Shaping a minibinder for ATP synthase subunit delta

An arginine near the start of the target chain stands out at this binding site, a long, positively charged side chain beside a helical surface rich in leucine and alanine. The target is ATP synthase subunit delta from Myxococcia, and the binder is a helical miniprotein of 92 residues. Every structure here is a computed model, and every binding outcome is a prediction drawn from those models, not a measurement.

Target sequence: MKSASVRVARRYARAVAQLCEAGNDGALVRATLDAVVAAMQGVPDALPYLANPTVPIADRRQVVTSVLDACNAQGTARNLVLLLLDKGRIAALPTVHREFNALLDLKTGRVEGSVAAAAALGEPALARLQALLGRMVGKQVLLTSSVDPDLIGGLVVRIGNTVYDASVANQLARLRQTLTAA

Starting binder: MSKEAKKEYDKAVKAYKESIKTGDNDAFFKQAEKAKKALKKDIWKLHEKKLSNDDDDDDDEELEKEINKQLRFLSQINNMVNERELVEFANQ

Here is the predicted structure of the unmutated complex.
Amino acid sequence: MKSASVRVARRYARAVAQLCEAGNDGALVRATLDAVVAAMQGVPDALPYLANPTVPIADRRQVVTSVLDACNAQGTARNLVLLLLDKGRIAALPTVHREFNALLDLKTGRVEGSVAAAAALGEPALARLQALLGRMVGKQVLLTSSVDPDLIGGLVVRIGNTVYDASVANQLARLRQTLTAA
Amino acid sequence: MSKEAKKEYDKAVKAYKESIKTGDNDAFFKQAEKAKKALKKDIWKLHEKKLSNDDDDDDDEELEKEINKQLRFLSQINNMVNERELVEFANQ
């Protein structure tokens, strides 16, 4: 009984997590769902009311949209909540939220990489690069910095099997490709 | 891909190529956000259909294949954005 309810919630959570991974917006969606769930749970009668099939759907939708508007819920988070309401599964929202957060927590973590630059990166620049890459990959990025005398300018980052090449040589090669493709 | 998503995706690719030529990424970043919004809308609609289909695994498999196809377009836009952001950092 309980495992079947969690199984349904996991289906919704996986759909949201998959979209967030590809859209690189998991942190935003998590923060939004945190606020919506908190708002609904902060009023003890809210979820029982929204889950009550004897209440007209239009009335329940108005309450849900008011909560969503108050939380500035847009996009995927808004769509999830409205779908759960429309399918008569709004009572599962806290469970979907917990399962979604668990899926995101499995993907967060620490990853190591390297950066080669034409000139030494100072500590502030390295920290900013690590923050930028962290947003890109959704993990805490720890970089080992080196100087490559063969680089004219720019940098090359390696994280796992992925290479992010922002060297001047590559930038010029990309410009050349764009001009000849026209 | 819906007509809206294809239109916004094609505009984003065009703006991306222009940003490489000019070094100015602002128009591309704006267009990339529009393309991602349109693609996410399409992908969510496919998920809605899949979540409604409790009974037929063949329909779920076909929907999953289409979802993965659309997710690749979304990933391509994100990769372009990541590239341009790193280039901006590198050129400071």

At the outset, the binder's second helix lays Ile43, Trp44, His47 and Leu51 across a target surface that includes Tyr12, Ala15, Leu19 and Leu83. Its third helix runs past target Ala22 and Gly23 toward Leu132, and its first helix reaches target Arg174. Each step makes one substitution in the current lead, the best design so far.

Problem: With A15L in its first helix, would the binder be predicted to hold the target more firmly?

Solution: No, about as firmly as before. Neither alanine nor the larger leucine keeps up any contact with the target, so the extra hydrocarbon appears to add nothing to the interface. The starting design remains the current lead.

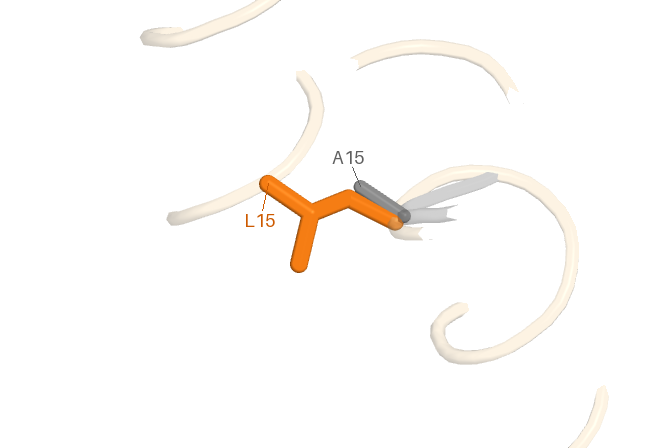
A15L has no target residue near enough to draw; close-ups show the old side chain in gray, the new one in orange and target residues in blue. In every panel, a dashed line is a polar contact in that particular model; a bond that most other predictions lack is treated as absent in the text.

Problem: Is predicted binding better after N78V in the third helix, or not?

Solution: Better, yes. Binder Asn78 hydrogen-bonds to the backbone of target Ala22, whereas valine gives up that bond and rests against target Gly23. Glycine has no side chain and lets a neighbor approach closely, though the contacts alone do not establish why this trade pays. N78V is carried forward.

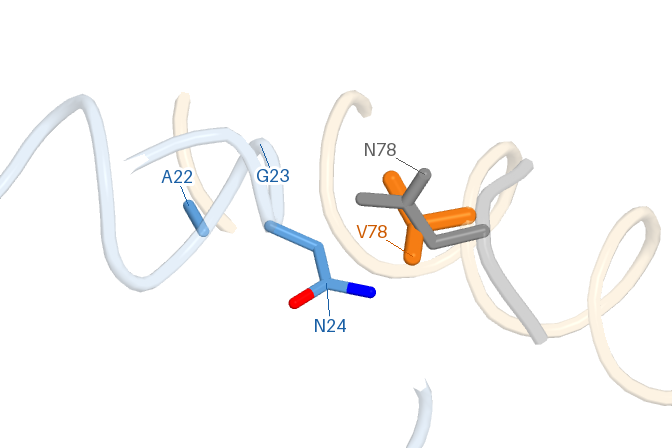
N78V with target Ala22, Gly23 and Asn24.

Problem: Relative to the current lead, would E48F in the second helix be expected to raise or lower binding?

Solution: Lower it, most likely. Binder Glu48 lies against target Leu83, and so does the phenylalanine. An aromatic ring is normally a reasonable partner for leucine, but it finds no new contact here and may be harder to accommodate than the flexible glutamate. Glu48 stays.

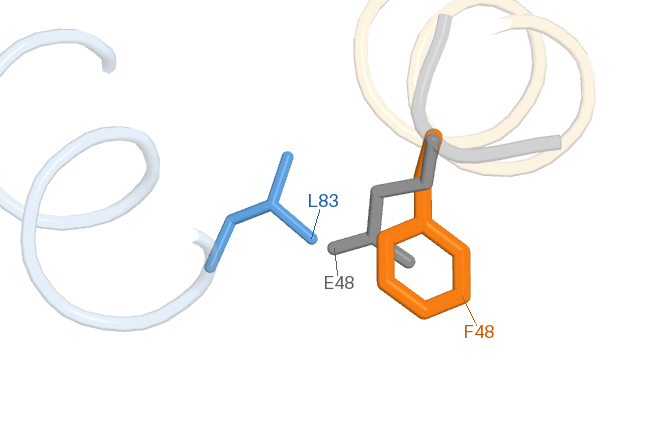
E48F beside target Leu83.

Problem: Is modeled binding gained or reduced with L74M in the third helix?

Solution: Reduced, and by a lot. Both side chains cover target Ala22 and Gly23, but with methionine the distant hydrogen bond from binder Asn91 to target Gln171 disappears. Branched leucine may seat the helix on these small residues more steadily than the longer, floppier methionine does. Leu74 is kept.

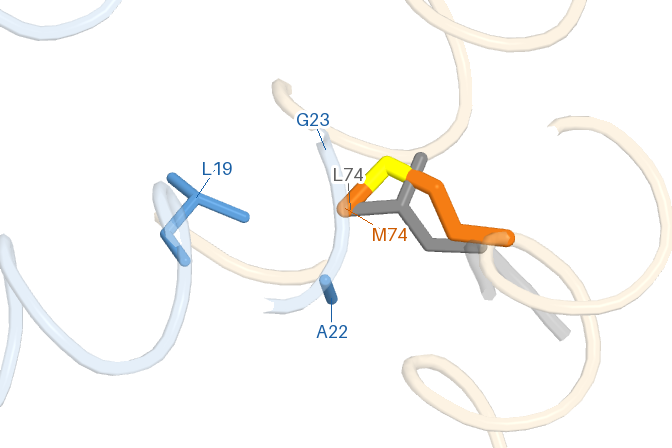
L74M with target Leu19, Ala22 and Gly23.

Problem: Does N82S in the third helix improve the modeled fit with the target?

Solution: No, predicted binding is essentially unchanged. Serine touches target Met136 as asparagine does, so one small polar residue seems to serve as well as the other. The current lead keeps Asn82.

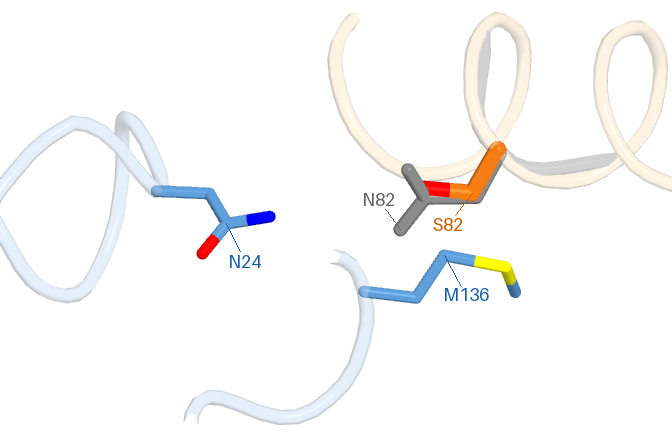
N82S with target Asn24 and Met136.

Problem: Would L86Q in the third helix give the binder a firmer predicted hold?

Solution: Yes, a firmer one. Binder Leu86 sits against target Leu155, Tyr164 and Ala166, while glutamine meets target Leu132 and the binder settles into a different position. Binder Tyr16 loses its hydrogen bond to target Arg174, and binder Lys21 and Asn82 leave target Thr178 and Met136, respectively. Those losses do not explain a gain, which may come from the overall repositioning more than from the glutamine's own contact. L86Q joins N78V in the current lead.

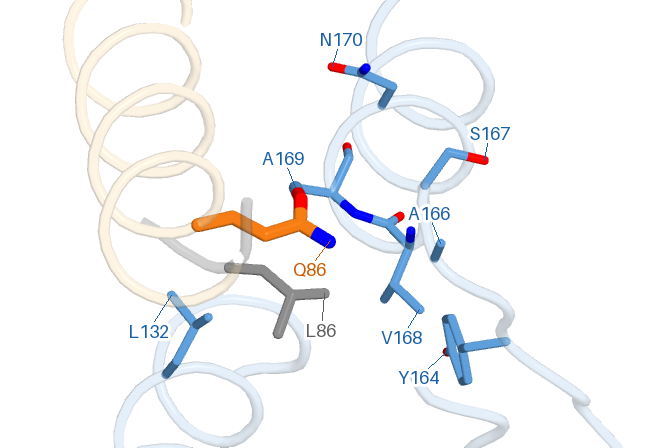
L86Q with target Leu132, Tyr164 and the stretch from Ala166 to Asn170.

Problem: Is computed binding better after S52V at the end of the second helix, or not?

Solution: Not better; about the same. Valine lacks the hydroxyl that serine uses to hydrogen-bond with target Lys87, and it only grazes that residue. Meanwhile, binder Asp54 and Asp56 gain salt bridges to target Arg89 and Arg14, respectively, perhaps offsetting the loss. Ser52 stays.

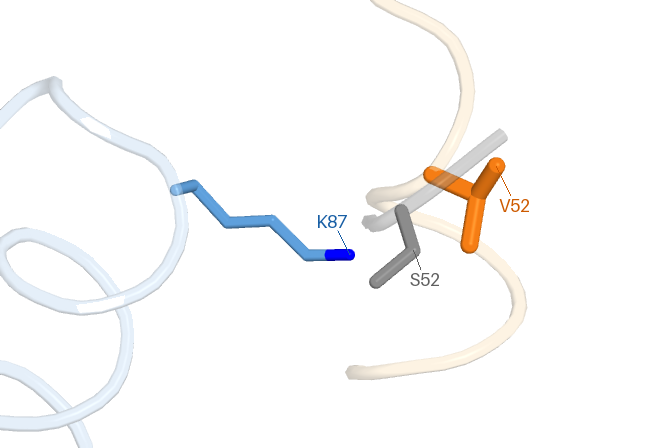
S52V beside target Lys87.

Problem: Should H47I in the second helix be expected to raise or lower binding?

Solution: Raise it, most likely. Binder His47 touches target Ala15 and hydrogen-bonds to Gln18. Isoleucine keeps the Ala15 contact and exchanges the bond for contact with target Leu19, plausibly a better match for this nonpolar patch.

The binder also moves. Its Asp54 pairs with target Arg89, and its Asp56 lies along target Arg11 and forms a salt bridge there, while its Lys40 leaves target Leu19 and its Ser52 loses the bond to target Lys87. The benefit may therefore extend beyond the isoleucine itself. H47I is carried forward.

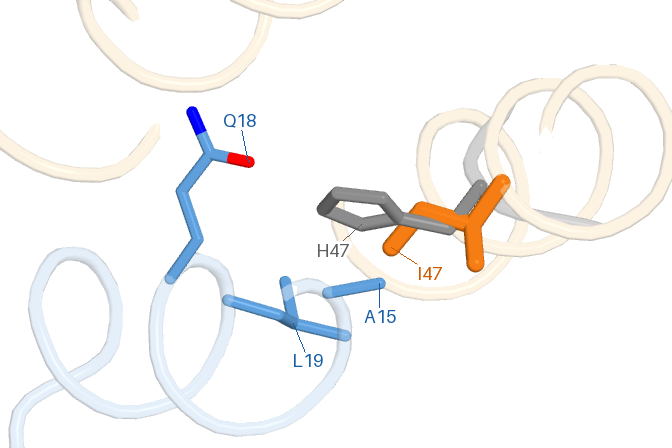
H47I with target Ala15, Gln18 and Leu19.

Problem: Is predicted binding gained or reduced with F89Q near the end of the third helix?

Solution: Neither; it is about unchanged. In the current lead, Phe89 leans on target Leu132, whereas glutamine finds no lasting partner. Losing the ring at so little cost suggests that this contact bears little of the load. Phe89 is retained.

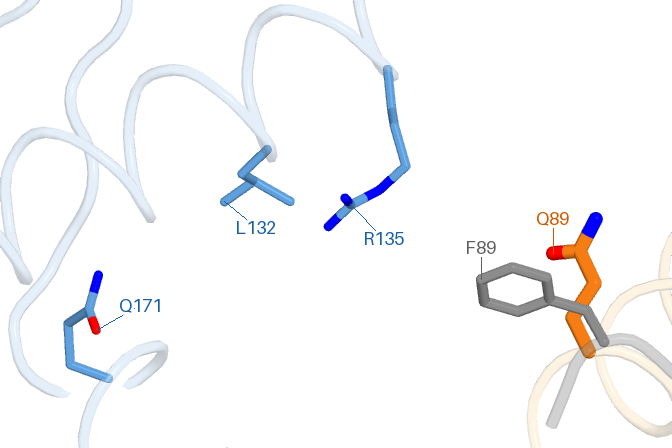
F89Q with target Leu132, Arg135 and Gln171.

Problem: Does L71F in the third helix improve complementarity in the modeled complex?

Solution: No, predicted binding worsens sharply. Phenylalanine meets the same target residues as leucine, namely Gln18, Leu19 and Ala22, but the binder is displaced. Binder Asn68 loses its hydrogen bond to target Gln18, and binder Phe89 comes away from target Leu132. The ring is probably too bulky for a space that leucine already fills. Leu71 stays.

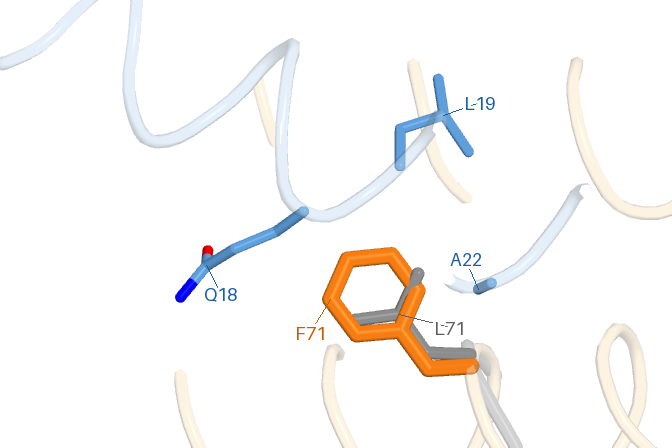
L71F with target Gln18, Leu19 and Ala22.

Problem: With R72A in its third helix, would the modeled binder hold on more firmly?

Solution: No, about as firmly as before. Although it is next in sequence to binder Leu71, Arg72 has no consistent contact with the target, and neither does alanine. Adjacent residues in a helix point in different directions, which may be why this charge is dispensable. The current lead is unchanged.

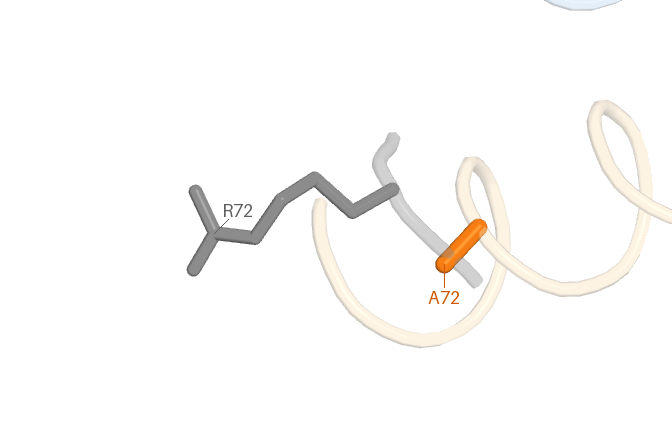
R72A, with no target residue close enough to show.

Problem: Is predicted binding better after E83D in the third helix, or not?

Solution: Not better; much the same. Binder Glu83 forms a salt bridge with target Arg174 in the starting design, but has no regular partner in the current lead. The shorter aspartate has none either. Binder Phe89 loses touch with target Leu132, again at no evident cost. Glu83 is kept.

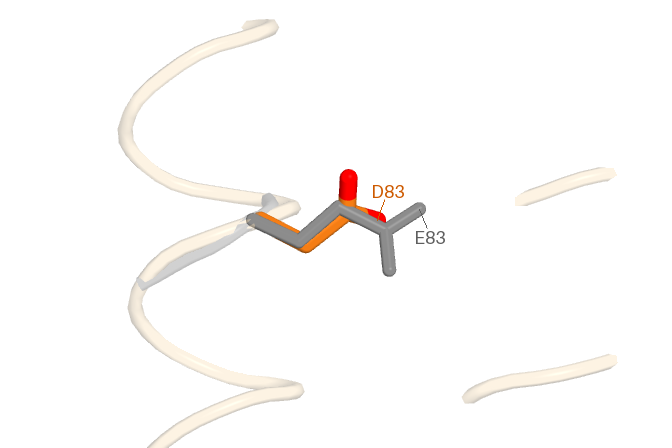
E83D, with the old binder overlaid on the new pose and no target residue near enough to draw.

Problem: Compared with the current lead, would L51N in the second helix be expected to raise or lower binding?

Solution: Lower it, most likely, and by a wide margin. Binder Leu51 nestles against target Arg11, Tyr12 and Ala15. Asparagine still reaches Arg11 and Tyr12 but misses Ala15, and the binder shifts. Its Ile47 parts from target Leu19, and the backbone hydrogen bonds linking its Lys50 and Asn53 to target Arg11 vanish. A polar amide is probably a poor replacement for a hydrophobic anchor that positions its neighbors. Leu51 stays.

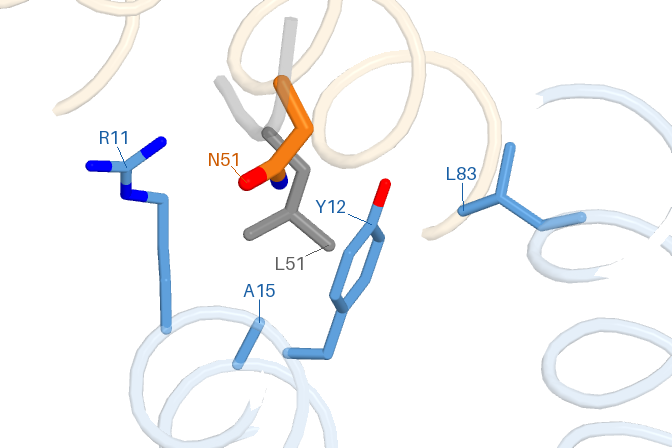
L51N with target Arg11, Tyr12, Ala15 and Leu83.

Problem: Is computed binding gained or reduced with D56I, in the loop after the second helix?

Solution: Neither; it holds about level. Isoleucine lies against target Arg11 as aspartate does, but cannot form its salt bridges to target Arg11 and Arg14. Binder Ser52 regains its hydrogen bond to target Lys87, which may compensate, as may the loop's other aspartates. The current lead keeps Asp56.

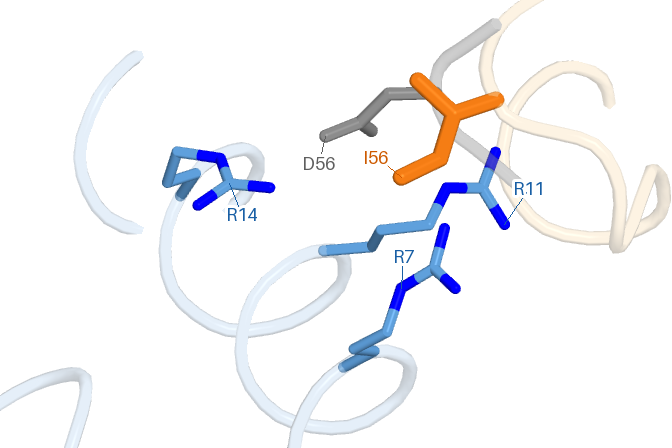
D56I with target Arg7, Arg11 and Arg14, the old binder overlaid on the new pose.

Problem: Does A90K, near the tip of the third helix, improve the modeled interface?

Solution: No, predicted binding is about the same. Binder Ala90 touches target Arg174, while lysine makes no persistent contact and the binder changes position. Lysine is an unlikely partner for another positive residue, but the lost contact seems to matter little. Ala90 remains.

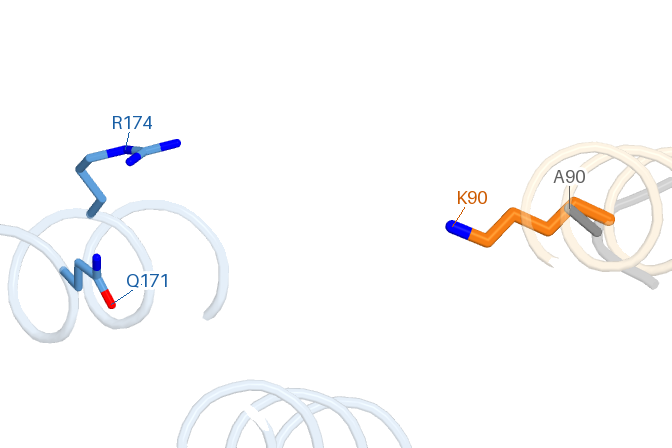
A90K with target Gln171 and Arg174.

Problem: Would V78T in the third helix tighten the binder's predicted grip?

Solution: No, it is about as firm as before. Binder Val78 now rests on target Gly23 and Asn24. Threonine, similar in shape but bearing a hydroxyl, instead hydrogen-bonds to the backbone of target Ala22. The binder shifts, and its Lys36 gains a hydrogen bond to the backbone of target Gly23. These polar contacts appear to be an even trade for valine's fit, and Val78 stays.

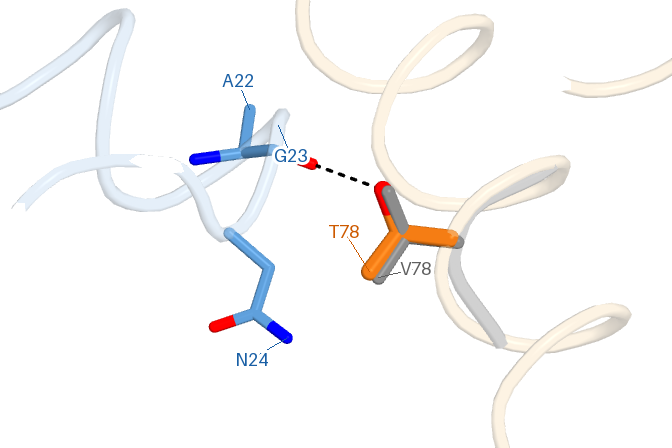
V78T with target Ala22, Gly23 and Asn24, the old binder overlaid on the new pose.

Problem: Is modeled binding better after K40N in the second helix, or not?

Solution: Not better; essentially unchanged. Lysine's salt bridge with target Asp25 gives way to a hydrogen bond from asparagine to target Thr76. The binder moves, and its Phe89 slips off target Leu132. One polar link apparently stands in for the other, and Lys40 is retained.

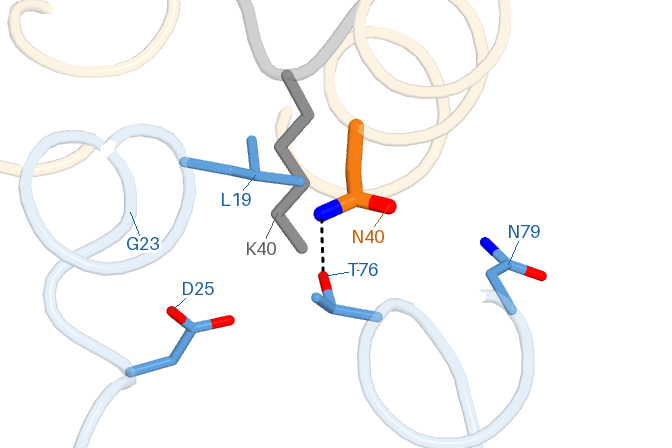
K40N with target Leu19, Gly23, Asp25, Thr76 and Asn79.

Problem: Would V78R in the third helix be expected to raise or lower binding relative to the current lead?

Solution: Neither; it would likely leave binding unchanged. Where valine covers target Gly23 and Asn24, arginine lies along target Ala22 and Asn24 and hydrogen-bonds to the Glu21 backbone. Binder Lys40 also gains contact with target Leu19, binder Leu51 reaches target Leu83, and binder Asp55 adds a backbone hydrogen bond with target Arg11. The contacts do not explain why these additions bring no benefit. Val78 is kept.

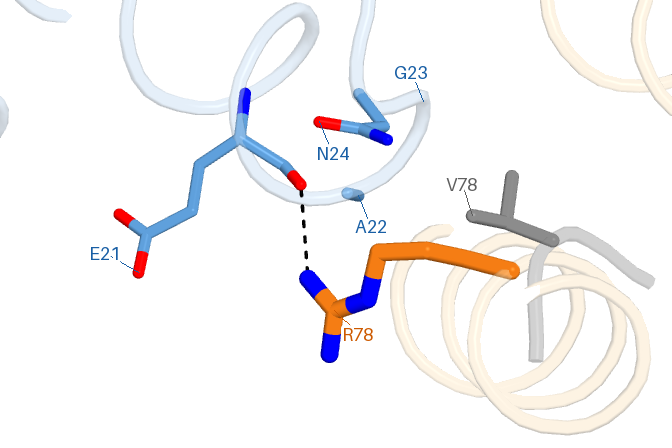
V78R with target Glu21, Ala22, Gly23 and Asn24.

The best design overall combines N78V, L86Q and H47I. It is predicted to bind far better than the starting design, and its interface is modeled with confidence.

Final binder: MSKEAKKEYDKAVKAYKESIKTGDNDAFFKQAEKAKKALKKDIWKLIEKKLSNDDDDDDDEELEKEINKQLRFLSQIVNMVNEREQVEFANQ

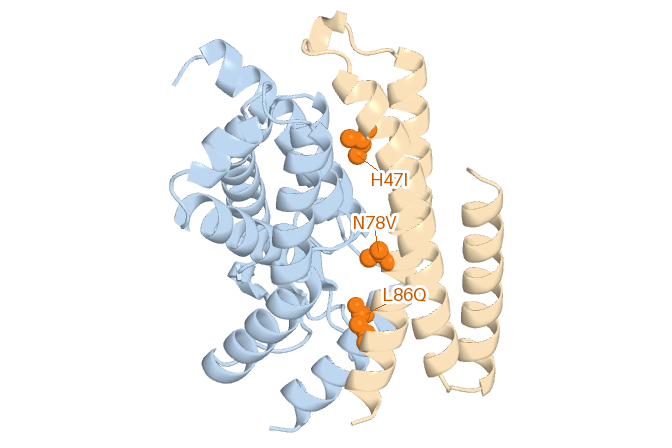
The final complex, with the target in pale blue, the binder in pale orange and the side chains changed by H47I, N78V and L86Q as orange spheres.

For this target, the predictions favor a hydrophobic core of binder Ile43, Trp44, Ile47, Leu51, Leu71 and Leu74, covering the target from Tyr12 to Gly23 and around Leu80 and Leu83. Branched aliphatic side chains do best among those tried, with isoleucine at 47 and leucine at 51, 71 and 74. Ile43 and Trp44 are never varied, so their case rests on contacts alone. Beside the core, an acidic binder loop meets target Arg11, Arg14 and Arg89, though the charge at binder position 56 is not essential.

The edges are more forgiving. At binder position 78, valine beats asparagine, yet threonine and arginine match valine in a later lead, so hydrophobicity is not required. Glutamine is favored over leucine at 86, possibly through repositioning, while 40, 52, 82, 89 and 90 tolerate the substitutions tried. The predictions argue against aromatic bulk at binder positions 48 and 71, methionine at 74 and a polar amide in place of Leu51.